The target is a LuxR family transcriptional regulator from Corynebacterium; the sequence used may be only one domain of it. Proteins of this family typically bind DNA through a helix-turn-helix domain.

Target sequence: MSVPEKALSVPALSKRELEVVLTWLTSVSKREVGKLLGVSEDTVRTHIARVRGKYMSVGRPASTKSDLMLRLMQDGFFDHRNA

The binder is a 94-residue minibinder built mostly of helices, and the starting design reads as follows.

Starting design: PQAITLEEFVQLLRLFATHDPRFRRALEEEGFSNPPAEIREIAELLLADPETKAAFFAAGAGGDGDGDDDDDAEAFRRVARRLRRLRRRWRARR

Here is the predicted structure of the unmutated complex.
Amino acid sequence: MSVPEKALSVPALSKRELEVVLTWLTSVSKREVGKLLGVSEDTVRTHIARVRGKYMSVGRPASTKSDLMLRLMQDGFFDHRNA
Amino acid sequence: PQAITLEEFVQLLRLFATHDPRFRRALEEEGFSNPPAEIREIAELLLADPETKAAFFAAGAGGDGDGDDDDDAEAFRRVARRLRRLRRRWRARR
Repeated sequence: MSVPEKALSVPALSKRELEVVLTWLTSVSKREVGKLLGVSEDTVRTHIARVRGKYMSVGRPASTKSDLMLRLMQDGFFDHRNA
Repeated sequence: PQAITLEEFVQLLRLFATHDPRFRRALEEEGFSNPPAEIREIAELLLADPETKAAFFAAGAGGDGDGDDDDDAEAFRRVARRLRRLRRRWRARR
């Protein structure tokens, strides 16, 4: 019998999806993300939307940037070292 | 609205204060001279005031569209102003 602990339904995010959303945290705009990653702003929006859709599909909506960043942090997609 | 522990909030706010120039700047403009070093106090203030907490999590809702990231900056400035007032009140009661 496994030890009980809080289980989170973590969606399967691609490396590119992670790269886009994590870059977005440090950027003033989606346009800037596109410049940094060498893609169009529309491509950035598409990737962010896919990530949000994946979180919605596991019952953990991430409708704002703050919500999404909380989800990513809870799921261990950020460096967990103290800063 | 998400359930969040104090330690999770500290980590989240540290990420924003370190990496989101709009949030960092808003805090600095309101007298948080080293926002990363003050993050635990900021998290405690937000948890103590549900309206300001909700405003923080609502920031970025308008940022889902094209070219609207400036609206997030204004939202973060409003949050920072409320935090300044809350901190002033909290410290005056010591």

Nothing here is measured: a computational model predicts the interfaces, and its scoring of them supplies every change in binding.

In the starting pose, the binder's first helix lies along a greasy strip of the target. Leu12 is its centre, packing on the target's Met69, Leu70 and Met73. Glu8 and Gln11 also rest on Met73, Leu15 reaches Met73 and Phe78, and Phe16 covers Leu25, Ser66 and Met69. His19 sits on Leu25 and Thr26. Before this helix, the loop residue Gln2 hydrogen-bonds to the target's Asp67 and Arg71. After it, Asp20 forms a salt bridge with Lys65.

A second patch comes from the end of helix 4, where the backbones of Phe56 and Phe57 hydrogen-bond to the target's Ser66 and Thr64, and Phe57 also packs on Ser66 and Leu70. The loop that follows is rich in glycine and aspartate and faces a basic area of the target: Asp64 pairs with Arg52, and Asp66 with Arg45, although Asp66 also lies near the like-charged Glu41.

Each trial below alters the running best, which at first is this starting design.

## Trial 1: positions 8, 11 and 12

Three replacements fall on helix 1: glutamate 8 to tryptophan, glutamine 11 to phenylalanine, and leucine 12 to isoleucine. Together they are predicted to be strongly harmful, and the running best stays as it is. In the running best, all three residues pack on the target's Met73, and Leu12 also covers Met69 and Leu70. With the replacements, the model finds no placement it trusts. Two large aromatic rings may be too bulky for this close contact, but the trial cannot separate them from the change at 12.

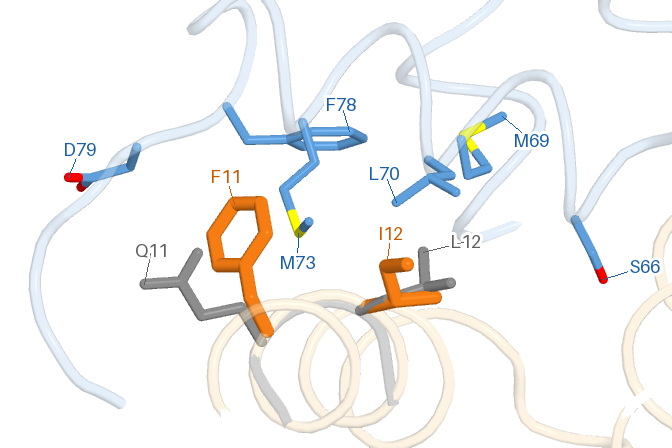
Glutamine 11 to phenylalanine and leucine 12 to isoleucine, with the old side chains in gray, the new ones in orange and target residues, including Met69, Leu70 and Met73, in blue. The close-ups each come from a single predicted structure, whose polar contacts are dashed; some don't hold up in repeat predictions, and the text doesn't count them.

## Trial 2: positions 12, 56 and 63

Leucine 12 to valine on helix 1 is joined by phenylalanine 56 to methionine on helix 4 and glycine 63 to glutamate in the acidic loop. The set is predicted to weaken binding greatly and is not kept. Leu12 packs on the target's Met69, Leu70 and Met73, while Phe56 and Gly63 give backbone hydrogen bonds to Ser66 and Lys30. None of this survives in a dependable pose. Valine is smaller than leucine and probably fills the greasy strip less well, though any of the three could be at fault.

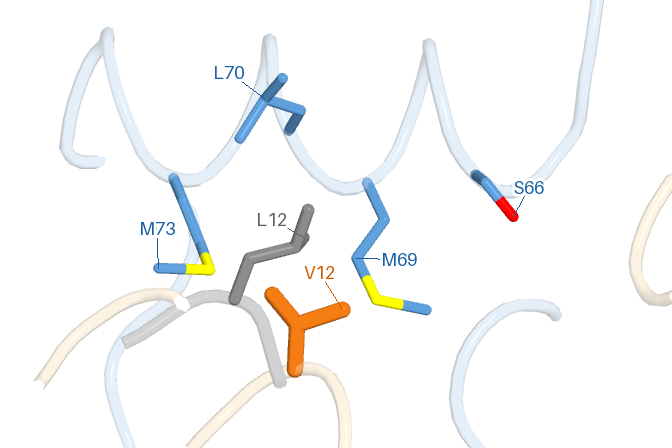
Leucine 12 to valine, beside the target's Ser66, Met69, Leu70 and Met73.

## Trial 3: positions 2, 19 and 69

The replacements are glutamine 2 to glutamate in the opening loop, histidine 19 to glutamine at the end of helix 1, and aspartate 69 to tryptophan at the start of helix 5. Binding is predicted to weaken greatly, so the running best is unchanged. Gln2 hydrogen-bonds to the target's Asp67 and Arg71, His19 packs on Leu25 and Thr26, and Asp69 lies against Val28 and Ser29. The altered binder has no reliable pose. A negative charge at 2 would probably be unwelcome to Asp67, though Arg71 might partly offset that.

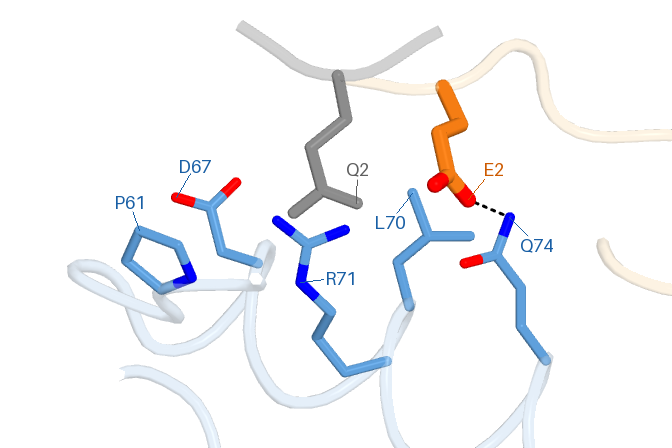
Glutamine 2 to glutamate, near the target's Pro61, Asp67, Leu70, Arg71 and Gln74.

## Trial 4: positions 2 and 20

Glutamine 2 to glutamate returns, now with aspartate 20 to asparagine in the loop after helix 1. This pair, too, is predicted to be strongly harmful, and neither replacement is carried forward. Asp20 forms a salt bridge with the target's Lys65. Asparagine is close in size but uncharged, so it cannot keep that salt bridge, which may be part of the loss. The change at 2 is present as well, and the model offers no trustworthy pose to examine.

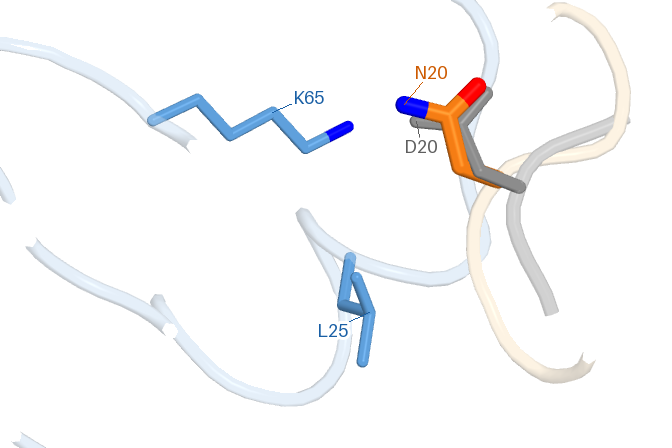
Aspartate 20 to asparagine, with the target's Leu25 and Lys65.

## Trial 5: positions 17 and 59

Two alanines become valines: alanine 17 on helix 1 and alanine 59 in the loop after helix 4. The pair is predicted to strengthen binding, and both valines join the running best. The contacts do not explain the gain. Position 17 has no steady target contact before or after. At 59, a backbone hydrogen bond to the target's Ser66 gives way to a faint touch on Thr64. Elsewhere, Glu8 loses its packing on Met73 and Asp64 its salt bridge with Arg52.

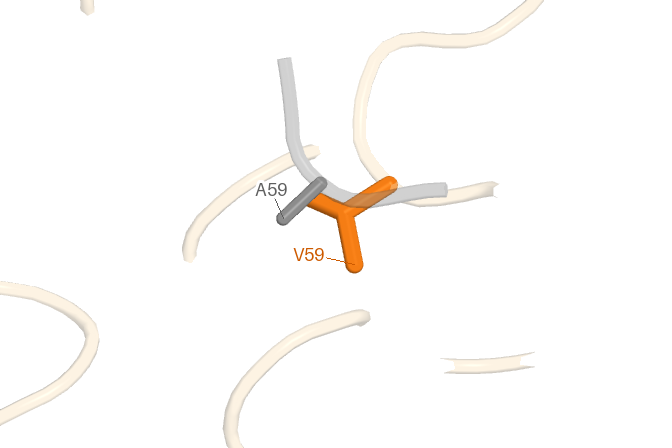
Alanine 59 to valine, with no target residue close enough to be drawn.

## Trial 6: positions 14, 15 and 56

Arginine 14 to tryptophan and leucine 15 to aspartate alter helix 1, while phenylalanine 56 to threonine alters helix 4. The prediction is strongly harmful, and all three are dropped. Arg14 has no steady contact to lose, but Leu15 packs on the target's Met69 and Phe78, and Phe56 on Ser66. The new binder has no confident placement. Putting a charged aspartate against greasy Met69 and Phe78 is a likely contributor, though not one this trial isolates.

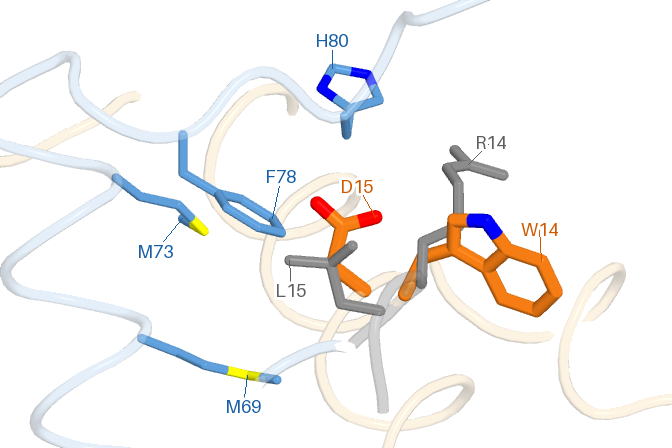
Arginine 14 to tryptophan and leucine 15 to aspartate, near the target's Met69, Met73, Phe78 and His80.

## Trial 7: positions 11 and 59

Glutamine 11 to leucine on helix 1 comes with valine 59 back to alanine. Binding is predicted to weaken, and the running best keeps Gln11 and Val59. The listed contacts barely move: residue 11 packs on the target's Met73 either way, and residue 59 only grazes Thr64 either way. The contacts therefore leave the loss unexplained. It shows that a greasier residue at 11 does not bring a gain in this pairing.

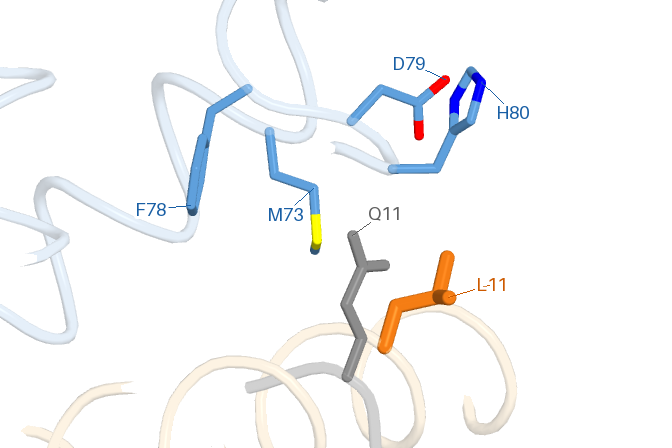
Glutamine 11 to leucine, near the target's Met73, Phe78, Asp79 and His80.

## Trial 8: positions 8 and 59

Glutamate 8 to tryptophan appears again, this time with valine 59 to histidine. The two are predicted to be strongly harmful together and go no further. In the running best, Glu8 has only slight contact with the target's Met73 and Gln74, and Val59 only slight contact with Thr64. Even so, the confident pose is lost. Tryptophan's bulk may not fit at 8, a reading that agrees with trial 1, but on both occasions it has company.

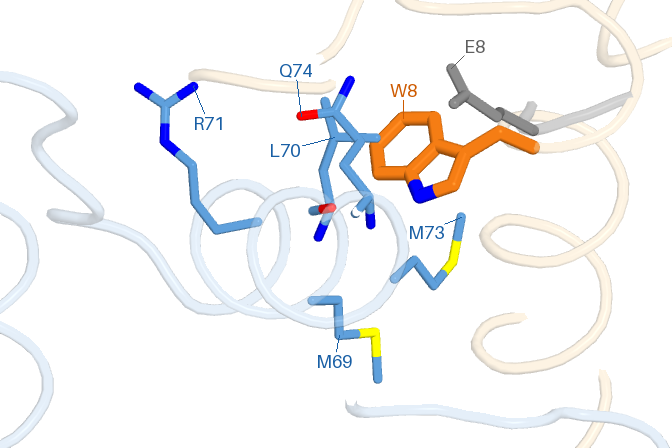
Glutamate 8 to tryptophan, near the target's Met69, Leu70, Arg71, Met73 and Gln74.

## Trial 9: positions 8, 56 and 57

Glutamate 8 to glutamine is combined with phenylalanine 56 to methionine and phenylalanine 57 to asparagine on helix 4. The set is predicted to be harmful, and the running best stands. Here the binder moves to a different pose. Phe57 had given a backbone hydrogen bond to the target's Thr64 and packed on Ser66, Asp67 and Leu70; Asn57 instead meets Leu8, Phe77 and Gln74. Met56 also shifts to Gln74 and Phe77. Losing two aromatic rings probably loosens the original seating.

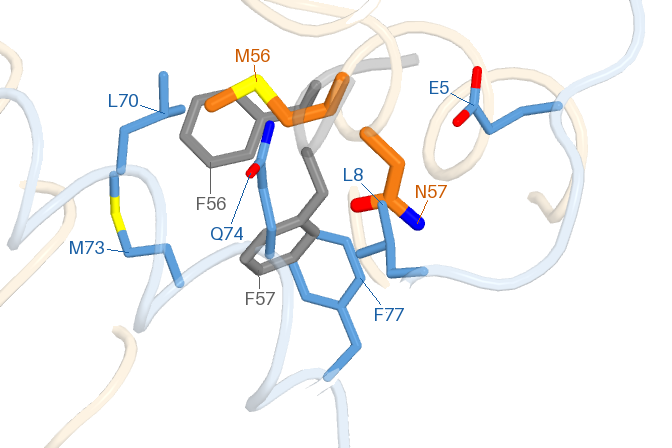
Phenylalanine 56 to methionine and phenylalanine 57 to asparagine in the new pose, among the target's Leu70, Met73, Gln74 and Phe77.

## Trial 10: positions 9, 34 and 39

Phenylalanine 9 to methionine, asparagine 34 to isoleucine and leucine in place of isoleucine 39 fall on helix 1, a loop and helix 3. This trio is predicted to strengthen binding, and all of it is carried forward. None of the three positions has a steady target contact before or after, so any benefit must be indirect. Elsewhere, Glu8 and Leu15 gain packing on the target's Met73, and Pro21 on Ser27, while Phe57 loses its contact with Asp67. Why these shifts follow is not clear.

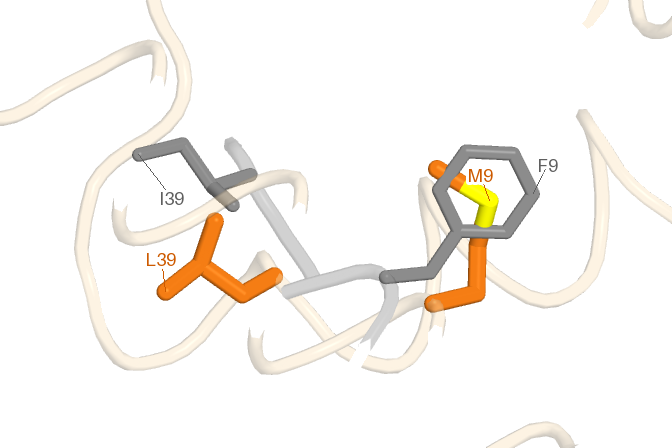
Phenylalanine 9 to methionine and isoleucine 39 to leucine, with no target residue close enough to be drawn.

## Trial 11: positions 56 and 58

Two neighbours on helix 4 change: phenylalanine 56 to leucine and alanine 58 to isoleucine. They are predicted to weaken binding, so neither is adopted. Leu56 keeps the backbone hydrogen bond to the target's Ser66 but loses the packing on it, perhaps because leucine is smaller than phenylalanine. Residue 58 barely meets Thr64 in either form. Farther away, Leu12 gives up Leu70 and Met73, and Asp69 its salt bridge with Lys30.

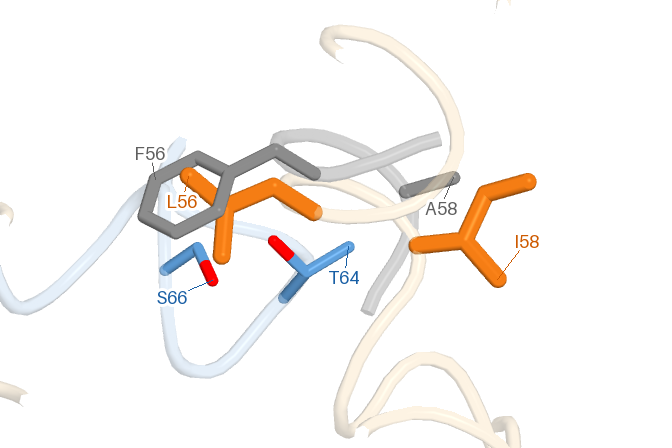
Phenylalanine 56 to leucine and alanine 58 to isoleucine, near the target's Thr64 and Ser66.

## Trial 12: positions 16 and 57

Phenylalanine 16 to methionine on helix 1 is paired with phenylalanine 57 to tyrosine on helix 4. The forecast is strongly harmful, and both phenylalanines remain. Phe16 packs on the target's Ser66 and Met69; Phe57 packs on Ser66 and Leu70 and gives a backbone hydrogen bond to Thr64. After the change, no pose is convincing. Tyrosine keeps the ring but adds a polar hydroxyl, which may suit this packed spot poorly, unless the change at 16 is to blame.

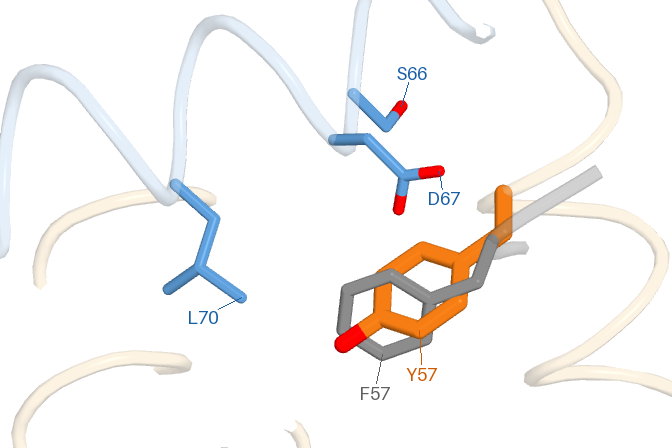
Phenylalanine 57 to tyrosine, beside the target's Ser66, Asp67 and Leu70.

## Trial 13: positions 11 and 57

Glutamine 11 to tyrosine is tried with phenylalanine 57 to leucine. Together they are predicted to weaken binding greatly, and the running best is untouched. Gln11 packs on the target's Met73, and Phe57 on Ser66 and Leu70. The model cannot settle the new binder on the target. Leucine is greasy but lacks phenylalanine's flat ring, so greasiness alone may not be enough at 57; the larger residue at 11 is an equally open explanation.

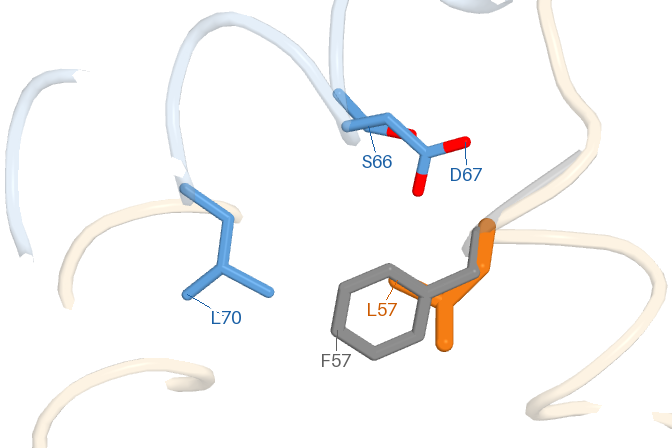
Phenylalanine 57 to leucine, beside the target's Ser66, Asp67 and Leu70.

## Trial 14: positions 16, 56 and 65

This trial joins phenylalanine 16 to leucine, phenylalanine 56 to tryptophan and glycine 65 to phenylalanine, the last in the acidic loop. The result is predicted to be strongly harmful, and nothing is kept. Phe16 and Phe56 both pack on the target's Ser66, and Gly65 lies lightly against Lys30 and Arg45. No dependable pose remains. Glycine has no side chain, so a full aromatic ring at 65 could crowd the loop, but the other two changes cloud the verdict.

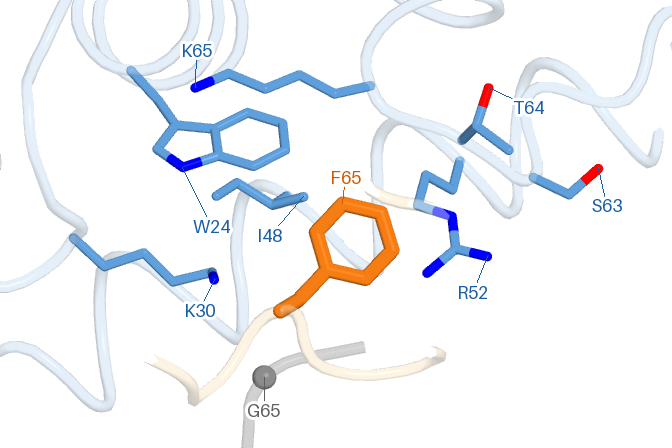
Glycine 65 to phenylalanine, with target residues including Lys30, Arg52, Thr64 and Lys65.

## Trial 15: positions 11 and 12

Glutamine 11 to isoleucine sits next to leucine 12 to methionine on helix 1. The pair is predicted to be harmful and is set aside. Local contacts actually grow: Ile11 packs on the target's Met73 and adds His80, and Met12 keeps Met69, Leu70 and Met73 while adding Ser66. Elsewhere, Leu15 loses Met73, Phe16 loses Ser66 and Pro21 loses Ser27. The added local contacts may come at the expense of the rest of the interface.

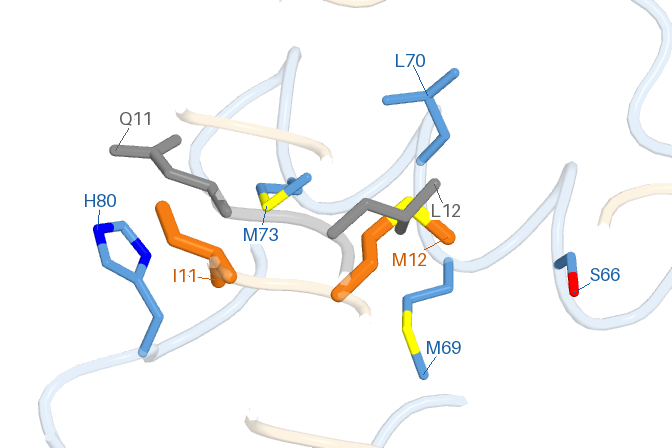
Glutamine 11 to isoleucine and leucine 12 to methionine, near the target's Ser66, Met69, Leu70, Met73 and His80.

## Trial 16: positions 11, 19 and 57

Glutamine 11 to isoleucine, histidine 19 to glutamine and phenylalanine 57 to leucine are combined. Binding is predicted to weaken greatly, leaving the running best in place. These residues pack respectively on the target's Met73, on Thr26, and on Ser66 and Leu70. All lose their confident placement. Glutamine lacks histidine's aromatic ring, which may matter at 19, yet the changes at 11 and 57 have also appeared in other losing sets.

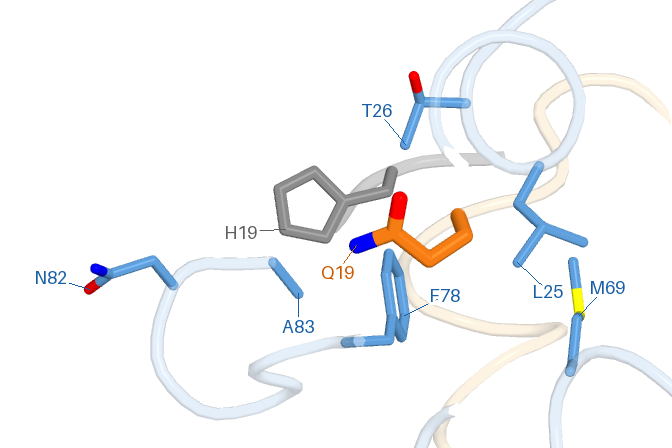
Histidine 19 to glutamine, near the target's Leu25, Thr26, Met69 and Phe78.

## Trial 17: positions 16 and 59

Phenylalanine 16 to leucine accompanies valine 59 to glutamate. The prediction is strongly harmful, and both are rejected. This time the contacts can be followed. Leu16 still packs on the target's Met69 but no longer on Ser66, as might be expected of a smaller side chain. Residue 59 loses a backbone-to-backbone hydrogen bond with Lys65. Leu12 also lets go of Leu70, Phe57 loses its backbone hydrogen bond to Thr64, and Asp68 its salt bridge with Lys30.

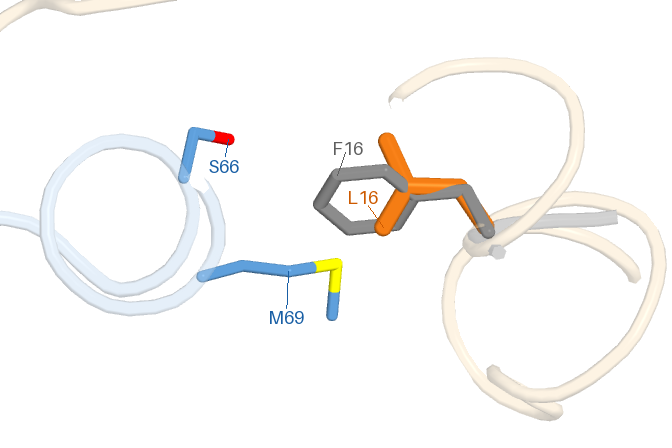
Phenylalanine 16 to leucine, beside the target's Ser66 and Met69.

## Trial 18: positions 42, 75 and 76

Isoleucine 42 to threonine changes helix 3, while alanine 75 to arginine and phenylalanine 76 to tryptophan change helix 5. The three are predicted to be strongly helpful, and all enter the running best. Their own contacts explain little: only Trp76 comes near the target, lightly at Ser66. Elsewhere, Phe16 and His19 gain Leu25, and Phe57 gains Asp67. Against that, Gln2 loses its hydrogen bond to Asp67, Leu15 loses Met69 and His19 loses Thr26.

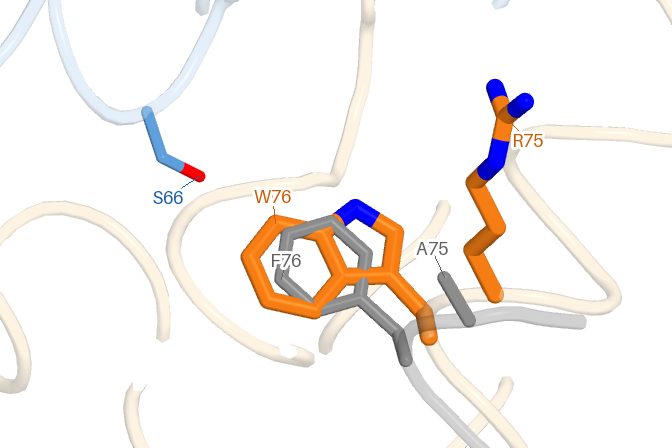
Alanine 75 to arginine and phenylalanine 76 to tryptophan, with the target's Ser66.

## Trial 19: positions 5 and 46

Threonine 5 to serine in the opening loop and leucine 46 to methionine on helix 3 are both modest in size. The pair is predicted to be helpful and becomes part of the running best. Neither residue steadily touches the target before or after. Gln2 regains its hydrogen bond to the target's Asp67, and His19 its packing on Thr26. How the two replacements lead to this is not evident from the contacts.

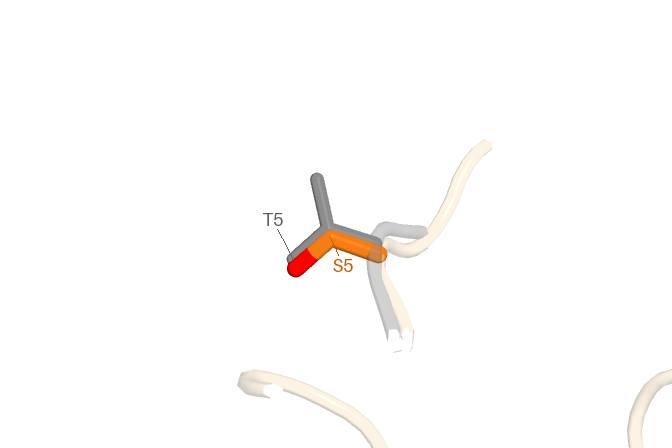
Threonine 5 to serine, with no target residue close enough to be drawn.

## The overall best

The design that emerges from trial 19 is the overall best, and it is predicted to bind far more strongly than the starting design.

Final design: PQAISLEEMVQLLRLFVTHDPRFRRALEEEGFSIPPAELRETAELMLADPETKAAFFAVGAGGDGDGDDDDDAERWRRVARRLRRLRRRWRARR

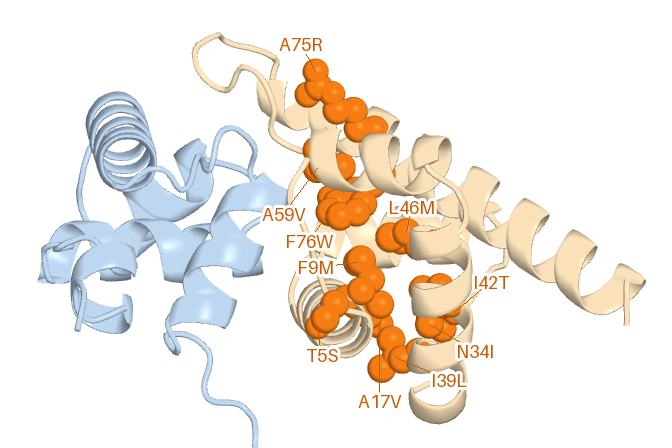
The whole final complex, with the target in pale blue, the binder in pale orange and the side chains that differ from the start as orange spheres.

## What this target wants from a binder

The predictions favor a greasy, well-fitted helix 1 against the target's Leu25, Met69, Leu70, Met73 and Phe78. Leucine at 12 and 15 and phenylalanine at 16 serve there; every alternative tried at these positions belongs to a losing set. Glutamine at 11 also holds its place: phenylalanine, tyrosine, leucine and isoleucine all lose in company, so more grease or more contact at the edge is no sure gain. Tryptophan at 8 is best avoided, having twice been part of a large predicted loss.

On helix 4, the predictions favor phenylalanine at both 56 and 57, around the target's Thr64, Ser66 and Leu70. Smaller, polar or simply different side chains there all sit in losing sets. Next to them, valine at 59 is the best choice seen, while alanine, histidine and glutamate fare worse in combination.

Polar and charged residues frame this core. Glutamine at 2 suits the target's Asp67 and Arg71, and glutamate there is a poor bet. Histidine at 19 covers Leu25 and Thr26, and aspartate at 20 answers Lys65. In the final model, Asp68 and Asp69 pair with the basic Lys30, and Asp68 also with Arg45. Small glycines and acidic residues therefore look worth keeping in this loop, although Asp69 remains close to the target's Glu41.

The predicted gains come from sets of replacements mostly away from the interface, at 5, 9, 17, 34, 39, 42, 46, 75 and 76, along with valine 59. No set was taken apart, so the share of each replacement is unknown. The predictions favor leaving the contact residues largely alone and looking for improvement in the residues behind them.